Q: The target is a GCN5-related N-acetyltransferase from Caldicellulosiruptor, and the design is a 70-residue minibinder.

Target: MIEIKEVPLENREKIKNFCSVNNVPFNADAISHVVLDSSNILGVAQIKIENGIAEILSIFVKEEYRNMGLGDGLLKMQINYCYRNSISFVKVKKGLNDNFFKRVGFVEEGVYLVLDVQAFYANLKCQQ

Starting design: MTETEKEILKELEAILKEKGLNVSAEDMELKLSPGTFSITLRVKDPSVTLKQSIRIFSIVVDLAWKLFFN

Predicted structure:
């Protein structure tokens, strides 16, 4: 049974432990999304909203399950979170995964890759 | 299951057949939870591996994404 969901507050310790074991920085103020195989965490994404702007802090998938769409699913869940909360822009710091974000429509702005959430959903409707 | 969940599973069955995977919609359970925006897929076919289930799940996320945003 495979599930993707927002992590409830009562389950944050399990996410902190997963991050620690996998050398992923944990942020207690972030909203987390998780992908599970039953009770087993396969990946996690963290997003923080400050001053009406969202920042993706991490998207991590266990190495053996990478390149199978789980990272893309986590990203879509976080973009949807922003849309539902009326956040217009999502940014992520440049790094090793830049092509992953650029394929979705993030564009370079200084040290960040930035997505316009409204434009992202407008493009989805045109492609359907 | 809701009508939307049933429609997604029918579309999924057709997509999987085109990819050479014969997994019946009756052997899958899908739940879309609107309050938390969660997606759950169970594949009951014992011949389907975990990695195959992950690839099936990523197709489900894509289908649900299109339906939730219209």
């Amino acid at each position: 049974m495979i599930e993707i969901k927002e992590v409830p507050l009562e389950n944050r310790e399990k996410i902190k432990n997963f991050c620690s074991v996998n050398n992923v920085p944990f942020n207690a103020d972030a909203i987390s999304h998780v992908v599970l195989d039953s009770s087993n965490i396969l990946g996690v994404a963290q997003i923080k909203i400050e001053n009406g702007i969202a920042e993706i802090l991490s998207i991590f998938v266990k190495e053996e399950y990478r390149n199978m769409g789980l990272g893309d699913g986590l990203l879509k869940m976080q973009i949807n979170y922003c849309y539902r909360n009326s956040i217009s822009f999502v940014k992520v710091k440049k790094g090793l995964n830049d092509n992953f974000f650029k394929r979705v429509g993030f564009v370079e702005e200084g040290v960040y890759l930035v997505l316009d959430v409204q434009a992202f959903y407008a493009n989805l409707k045109c492609q359907q | 299951m809701t009508e939307t969940e049933k429609e997604i599973l029918k579309e999924l069955e057709a997509i999987l057949k085109e990819k050479g995977l014969n997994v019946s919609a009756e052997d899958m359970e899908l739940k879309l939870s609107p309050g938390t925006f969660s997606i759950t897929l169970r594949v009951k076919d014992p011949s389907v591996t975990l990695k195959q289930s992950i690839r099936i799940f990523s197709i489900v996320v894509d289908l649900a994404w299109k339906l939730f945003f219209n």

How does the binder sit?

A: Its second strand pairs with the target's first, through backbone hydrogen bonds from binder Ile39 and Leu41 to target Ile4 and Ile2. Its second helix lies across target Tyr65, Met68, Gly69 and Lys76. All structures and outcomes here come from computation, with nothing measured in an experiment. Each variant is compared with the template, meaning the best design so far.

Q: If we introduce Phe37→Met + Thr40→Trp, should we expect the binder to improve?

A: No, expect no meaningful difference, so the template stays. Met37 covers target Met77, Asn80 and Arg84 as phenylalanine does. Trp40 still rests on target Met1 and Glu3, without threonine's hydrogen bond to Glu3.

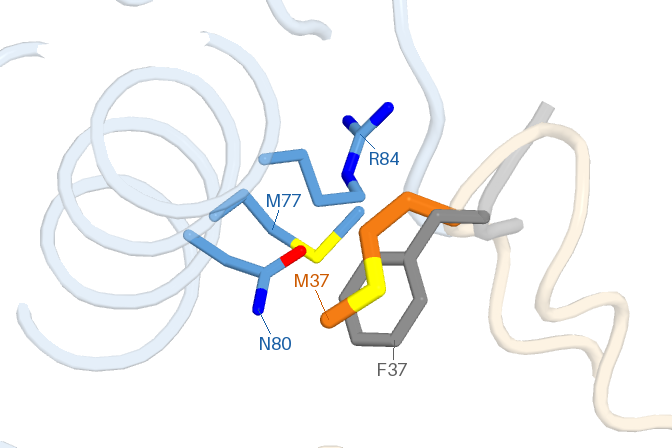
Phe37→Met beside target Met77, Asn80 and Arg84, with the old side chain gray, the new one orange and target residues blue. In every panel, a dashed line is a polar contact in that particular model; the description keeps to bonds found in a majority of the models.

Q: Does Leu41→Ile + Ser58→Trp build on the template or undermine it?

A: It is predicted to undermine it badly. Ile41 keeps the backbone bond to target Ile2. Trp58 reaches beyond target Gly69 to Asp72, while binder Arg55 leaves target Met68. The bulky ring may crowd the helix, though neither change is isolated.

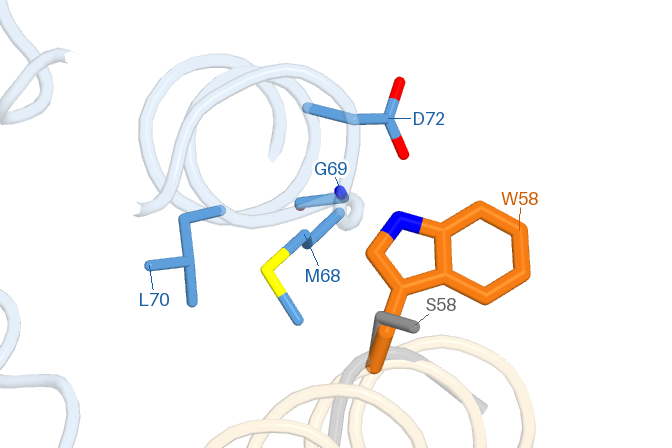
Ser58→Trp beside target Met68, Gly69 and Asp72.

Q: With Phe37→His + Thr40→Ile, does the binder hold on any differently?

A: Yes, it is predicted to hold on better, and this becomes the template. His37 keeps phenylalanine's contacts, adds target His33 and Tyr81, and hydrogen-bonds to His33 and Asn80. Its backbone also pairs with target Glu6. A ring with polar nitrogens plausibly suits this partly polar site. Ile40 stays against target Met1 and Glu3 but gives up the hydrogen bond.

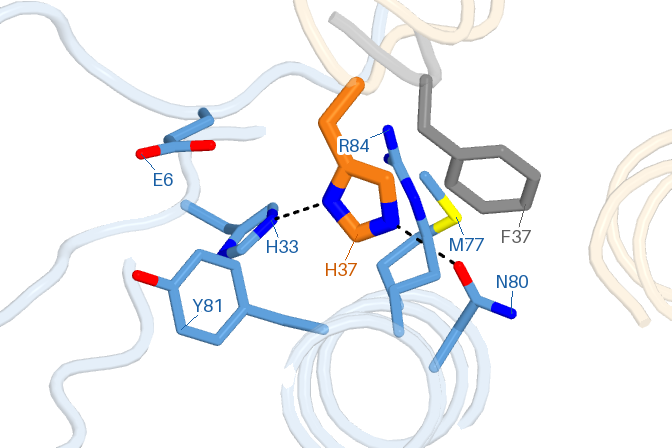
Phe37→His among target Glu6, His33, Asn80 and Tyr81.

Q: What consequence does Ser38→Trp + Phe57→Tyr have for binding?

A: Predicted binding becomes much weaker. Trp38 touches target Lys5 as serine does. Tyr57 stays on target Ile2, Glu3 and Ile4 and adds a hydrogen bond to the Ile4 backbone, but binder His37 loses target Glu6 and His33.

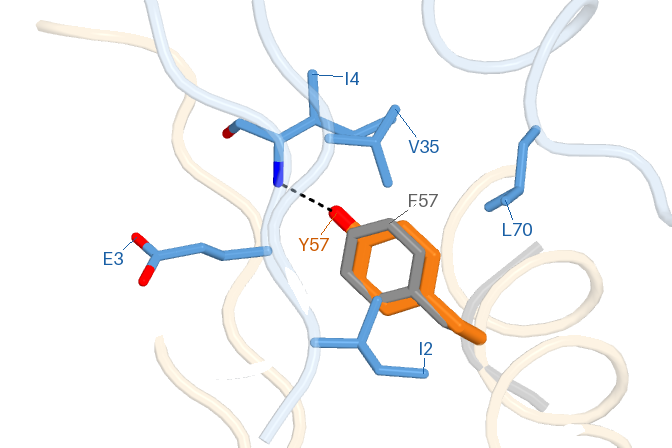
Phe57→Tyr beside target Ile2, Glu3 and Ile4.

Q: Should we expect an improvement from Phe57→Tyr + Lys66→Glu?

A: No, expect a steep decline. Tyr57 makes the same new bond, and His37 again loses its pairing with target Glu6. Glu66 only grazes target Gln128, whereas Lys66 bonds to it through the backbone and lies against target Leu124.

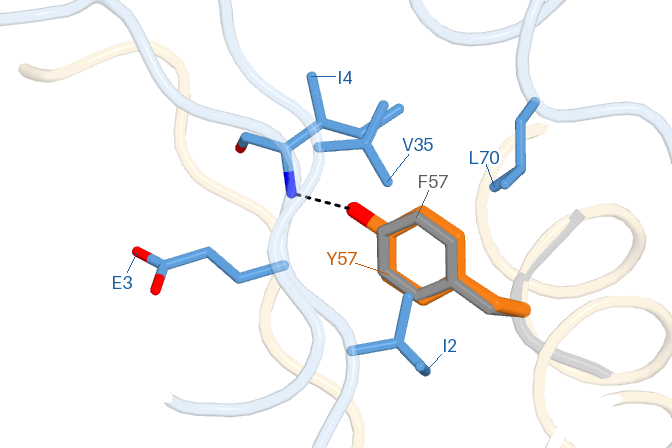
Phe57→Tyr with target Ile2, Ile4, Val35 and Leu70.

Q: Does reverting with Ile40→Thr add to the template or detract from it?

A: Neither: it keeps pace in the prediction, and Ile40 stays. Threonine touches the same target Met1 and Glu3 and regains its hydrogen bond to Glu3. This points to His37 as the source of the earlier gain.

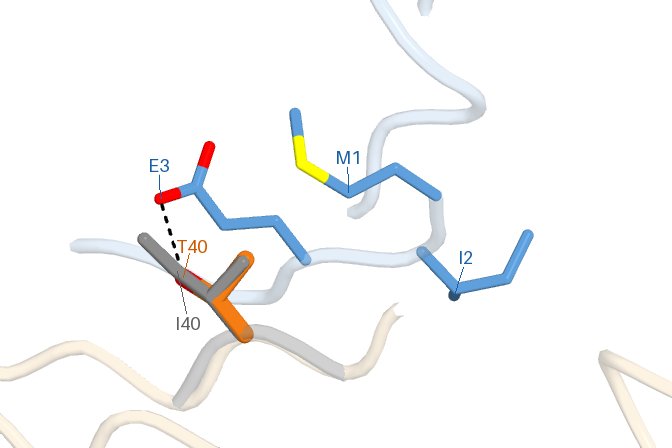
Ile40→Thr beside target Met1, Ile2 and Glu3.

Q: If we swap in Ser58→Ala, is the hold any different?

A: Not really; the modelled hold is about the same, and Ser58 stays. Alanine still sits on target Gly69, so serine's hydrogen bond to the backbone of target Met68 appears dispensable.

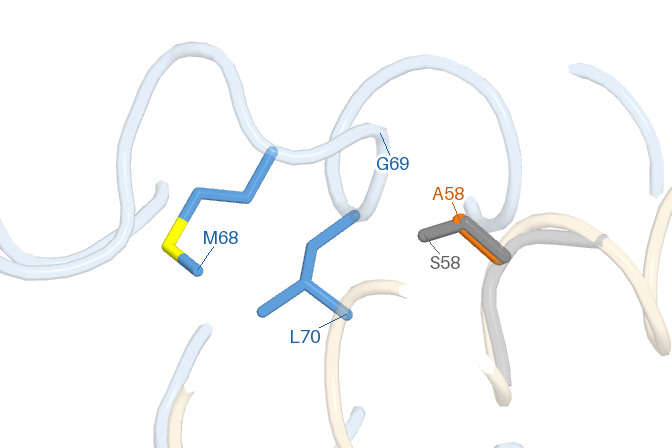
Ser58→Ala beside target Met68, Gly69 and Leu70.

Q: What does Ile39→Gln do to binding?

A: Computed binding becomes far weaker. The backbone bond to target Ile4 survives, but side-chain packing against target Ile4 and Met77 disappears. A polar amide seems a poor substitute for branched hydrocarbon between these greasy residues.

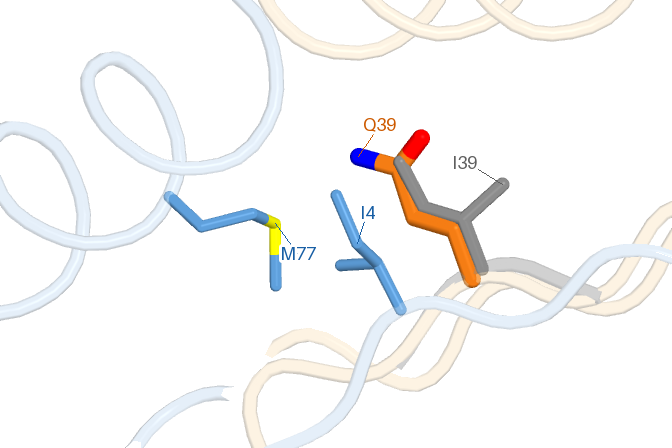
Ile39→Gln beside target Ile4 and Met77.

Q: Would Arg42→Lys + Phe57→Tyr be expected to improve the binder?

A: No, expect a large decline. Lys42 keeps arginine's contact with target Met1, Tyr57 bonds to target Ile4, and His37 loses target Glu6 and His33. Tyrosine is common to three poor variants, making it the likely cause, although it never appears alone. Accommodating its hydroxyl may disturb the strand pairing.

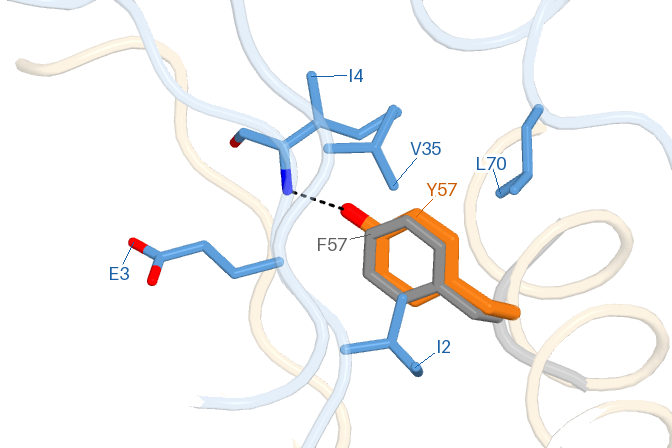
Phe57→Tyr near target Ile2, Glu3, Ile4 and Val35.

Q: Does Leu41→Phe + Lys66→Gly reinforce the interface or erode it?

A: It is predicted to erode it. Phe41 keeps the backbone bond to target Ile2 without gaining any packing. Gly66 loses target Leu124 and Gln128, and glycine's flexibility may also loosen the helix.

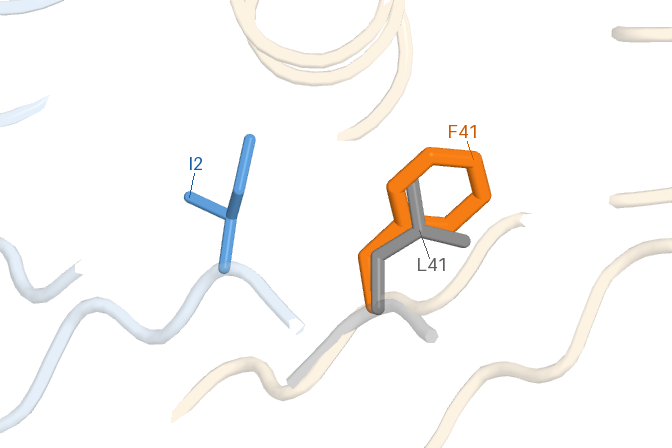
Leu41→Phe beside target Ile2.

Q: Does the binder hold on differently with Leu41→Met + Phe57→Arg?

A: Yes, its predicted hold is far weaker. No reliable pose emerges, so contacts cannot explain the result. One possibility is that arginine's charge is unwelcome where phenylalanine meets target Ile2 and Ile4.

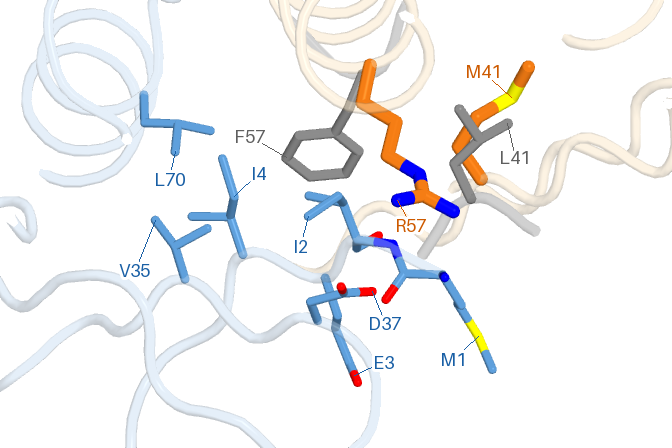
Leu41→Met + Phe57→Arg with target Met1, Ile2, Glu3 and Ile4.

Q: What follows from Ile54→Val + Ser58→Gln?

A: Binding is predicted to weaken greatly. The shorter Val54 keeps target Tyr65, Met68 and Leu70 but no longer reaches Leu42. Gln58 touches target Met68 and Gly69 without serine's hydrogen bond, and binder Val61 leaves target Gly73. Either change could unseat the helix.

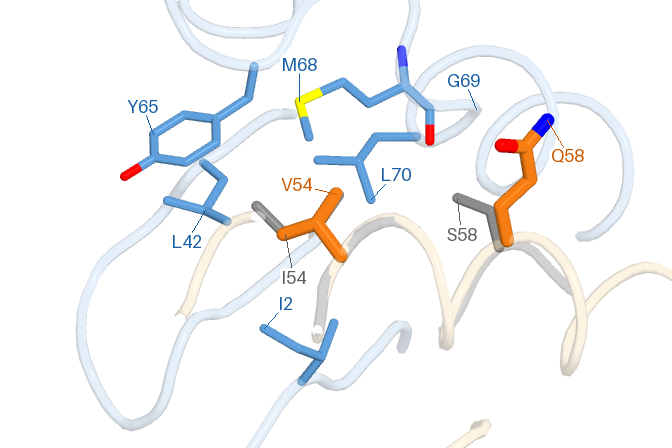
Ile54→Val + Ser58→Gln among target Leu42, Tyr65, Met68 and Gly69.

Q: If we introduce Ser58→Arg + Phe69→Val, should the binder improve?

A: No, expect a decline. Arg58 forms a salt bridge with target Asp72 but also approaches the target's positive Lys76, which may offset it. In the binder's tail, Val69 rests on target Tyr83 and Tyr121, giving up phenylalanine's packing on Met77 and Asn80 and its backbone hydrogen bonds.

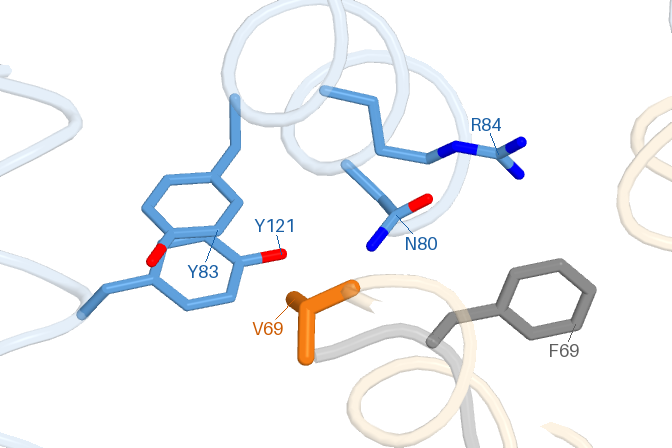
Phe69→Val near target Asn80, Tyr83 and Tyr121, with the old binder laid onto the new pose.

Q: Does Ile39→Leu + Phe69→Met build on the template or undermine it?

A: The prediction is that it undermines it. Leu39 keeps the strand pairing but loses packing on target Ile4 and Met77, suggesting that shape matters as well as greasiness. Met69 shifts from target Met77 and Asn80 to Tyr83, Tyr121 and Lys125, so it may share the blame.

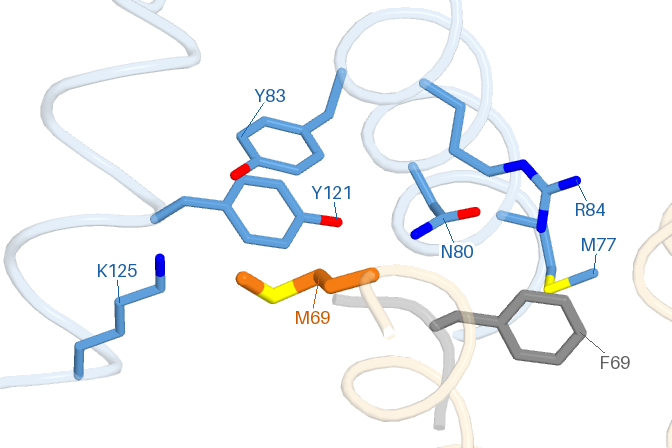
Phe69→Met among target Met77, Asn80, Tyr83, Tyr121 and Lys125.

Q: If we swap in Ile54→Lys, does the hold differ?

A: Yes, the modelled hold weakens sharply. Lys54 gains a salt bridge with target Asp37 and touches Ile2, but loses Leu70, while binder Leu50 leaves target Asp37 and Tyr65. The ion pair probably cannot repay the cost of placing a charge in a hydrophobic patch.

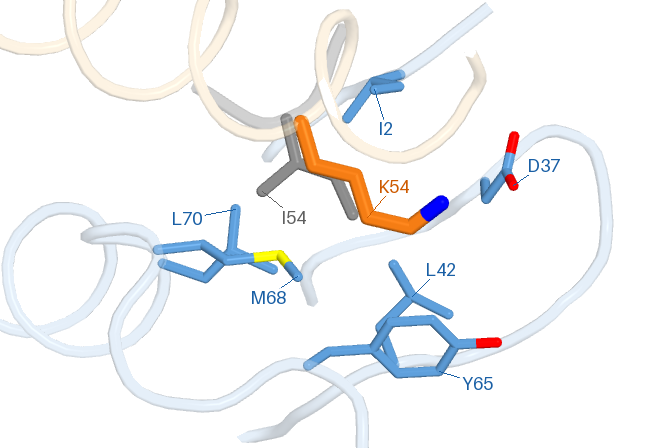
Ile54→Lys among target Asp37, Leu42, Tyr65, Met68 and Leu70.

Q: What consequence does Arg42→Glu + Ser53→Ala have?

A: Expected binding becomes weaker. Glu42 loses most of arginine's contact with target Met1, while binder position 53 only brushes target Ile2 either way. His37 also loses side-chain contact with target His33 and Met77, for reasons these local contacts leave unclear.

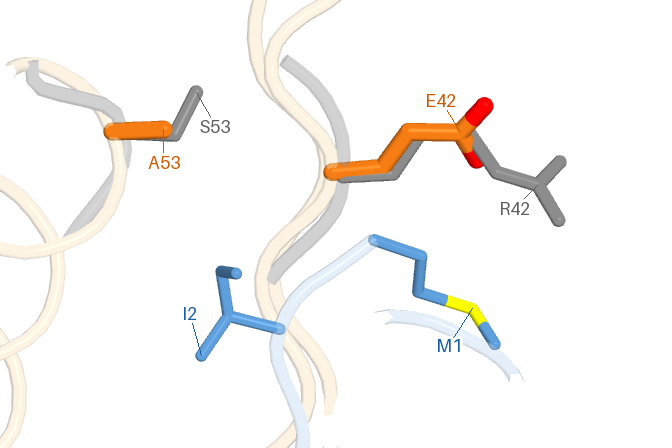
Arg42→Glu + Ser53→Ala beside target Met1 and Ile2.

Q: Should we expect Trp65→Met to improve the binder?

A: Yes, improvement is expected, and this becomes the template. Met65 keeps target Lys76, Phe120 and Tyr121, trades Leu124 for Asn80, and drops tryptophan's hydrogen bonds to Tyr121 and the Lys76 backbone. A flexible chain may settle more easily between these target helices, though the contacts alone do not explain the gain.

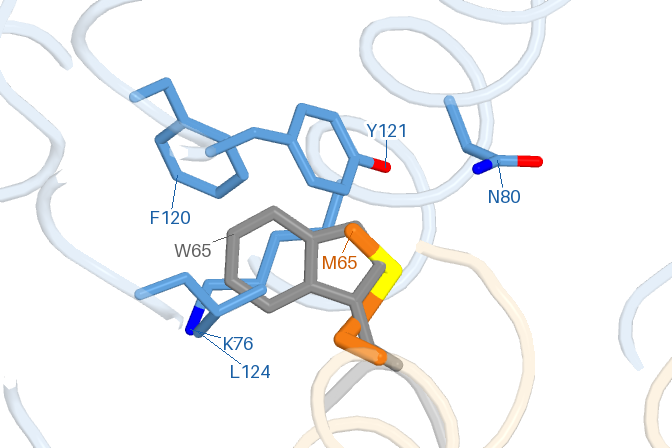
Trp65→Met among target Lys76, Asn80, Phe120, Tyr121 and Leu124.

Q: Does His37→Ser + Phe57→Arg advance this template or set it back?

A: It is predicted to set it far back. Ser37 still hydrogen-bonds to target Asn80, but loses the Glu6 pairing and the ring's packing on His33, Met77 and Arg84. Arg57 leaves target Glu3 and brings a charged side chain against Ile2 and Ile4. Both changes could contribute.

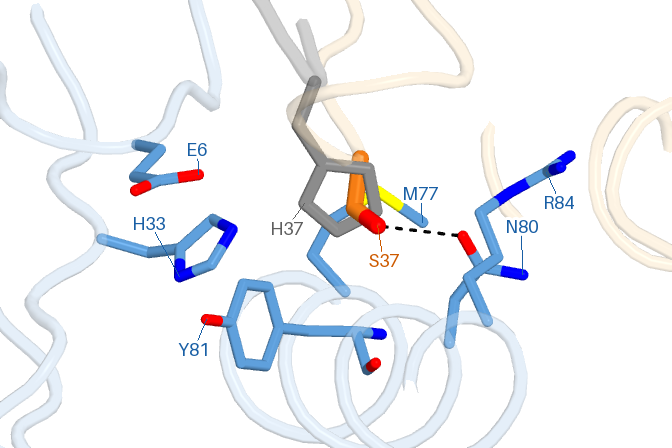
His37→Ser among target Glu6, His33, Met77, Asn80 and Arg84.

Q: Which design is best overall?

A: The one carrying Phe37→His + Thr40→Ile + Trp65→Met, which is predicted to bind far better than the start, with a confidently modelled interface.

Final design: MTETEKEILKELEAILKEKGLNVSAEDMELKLSPGTHSIILRVKDPSVTLKQSIRIFSIVVDLAMKLFFN

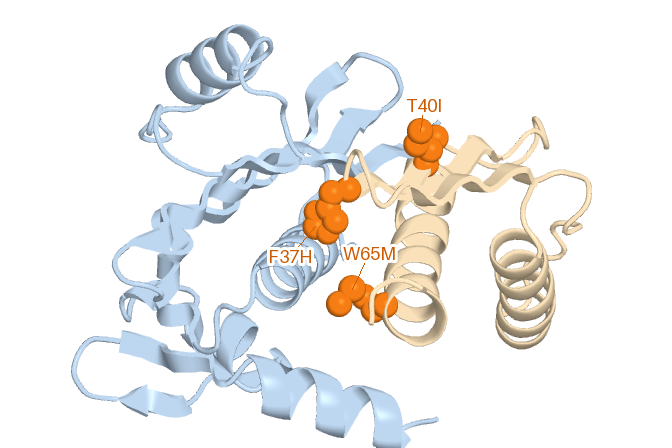
The final complex, with the target pale blue, the binder pale orange and side chains that differ from the start as orange spheres.

Q: What does this target want from a binder?

A: Along the binder's strand, the predictions favor backbone pairing with target Ile2, Ile4 and Glu6. They prefer histidine at 37, which combines ring packing with hydrogen bonds, and isoleucine at 39 against target Met77. Position 40 is tolerant.

Along the binder's helix and tail, they favor hydrophobic Ile54 and Phe57, a small serine or alanine at 58 opposite target Gly69, and methionine over tryptophan at 65. Lys66 and Phe69 look worth keeping.

They disfavor glutamine at 39 and lysine at 54. On the less certain evidence of paired changes, they also disfavor tyrosine or arginine at 57 and large residues at 58. Several variants gain a hydrogen bond or salt bridge yet fare worse, so the predictions favor preserving the hydrophobic fit and strand pairing before adding polar contacts.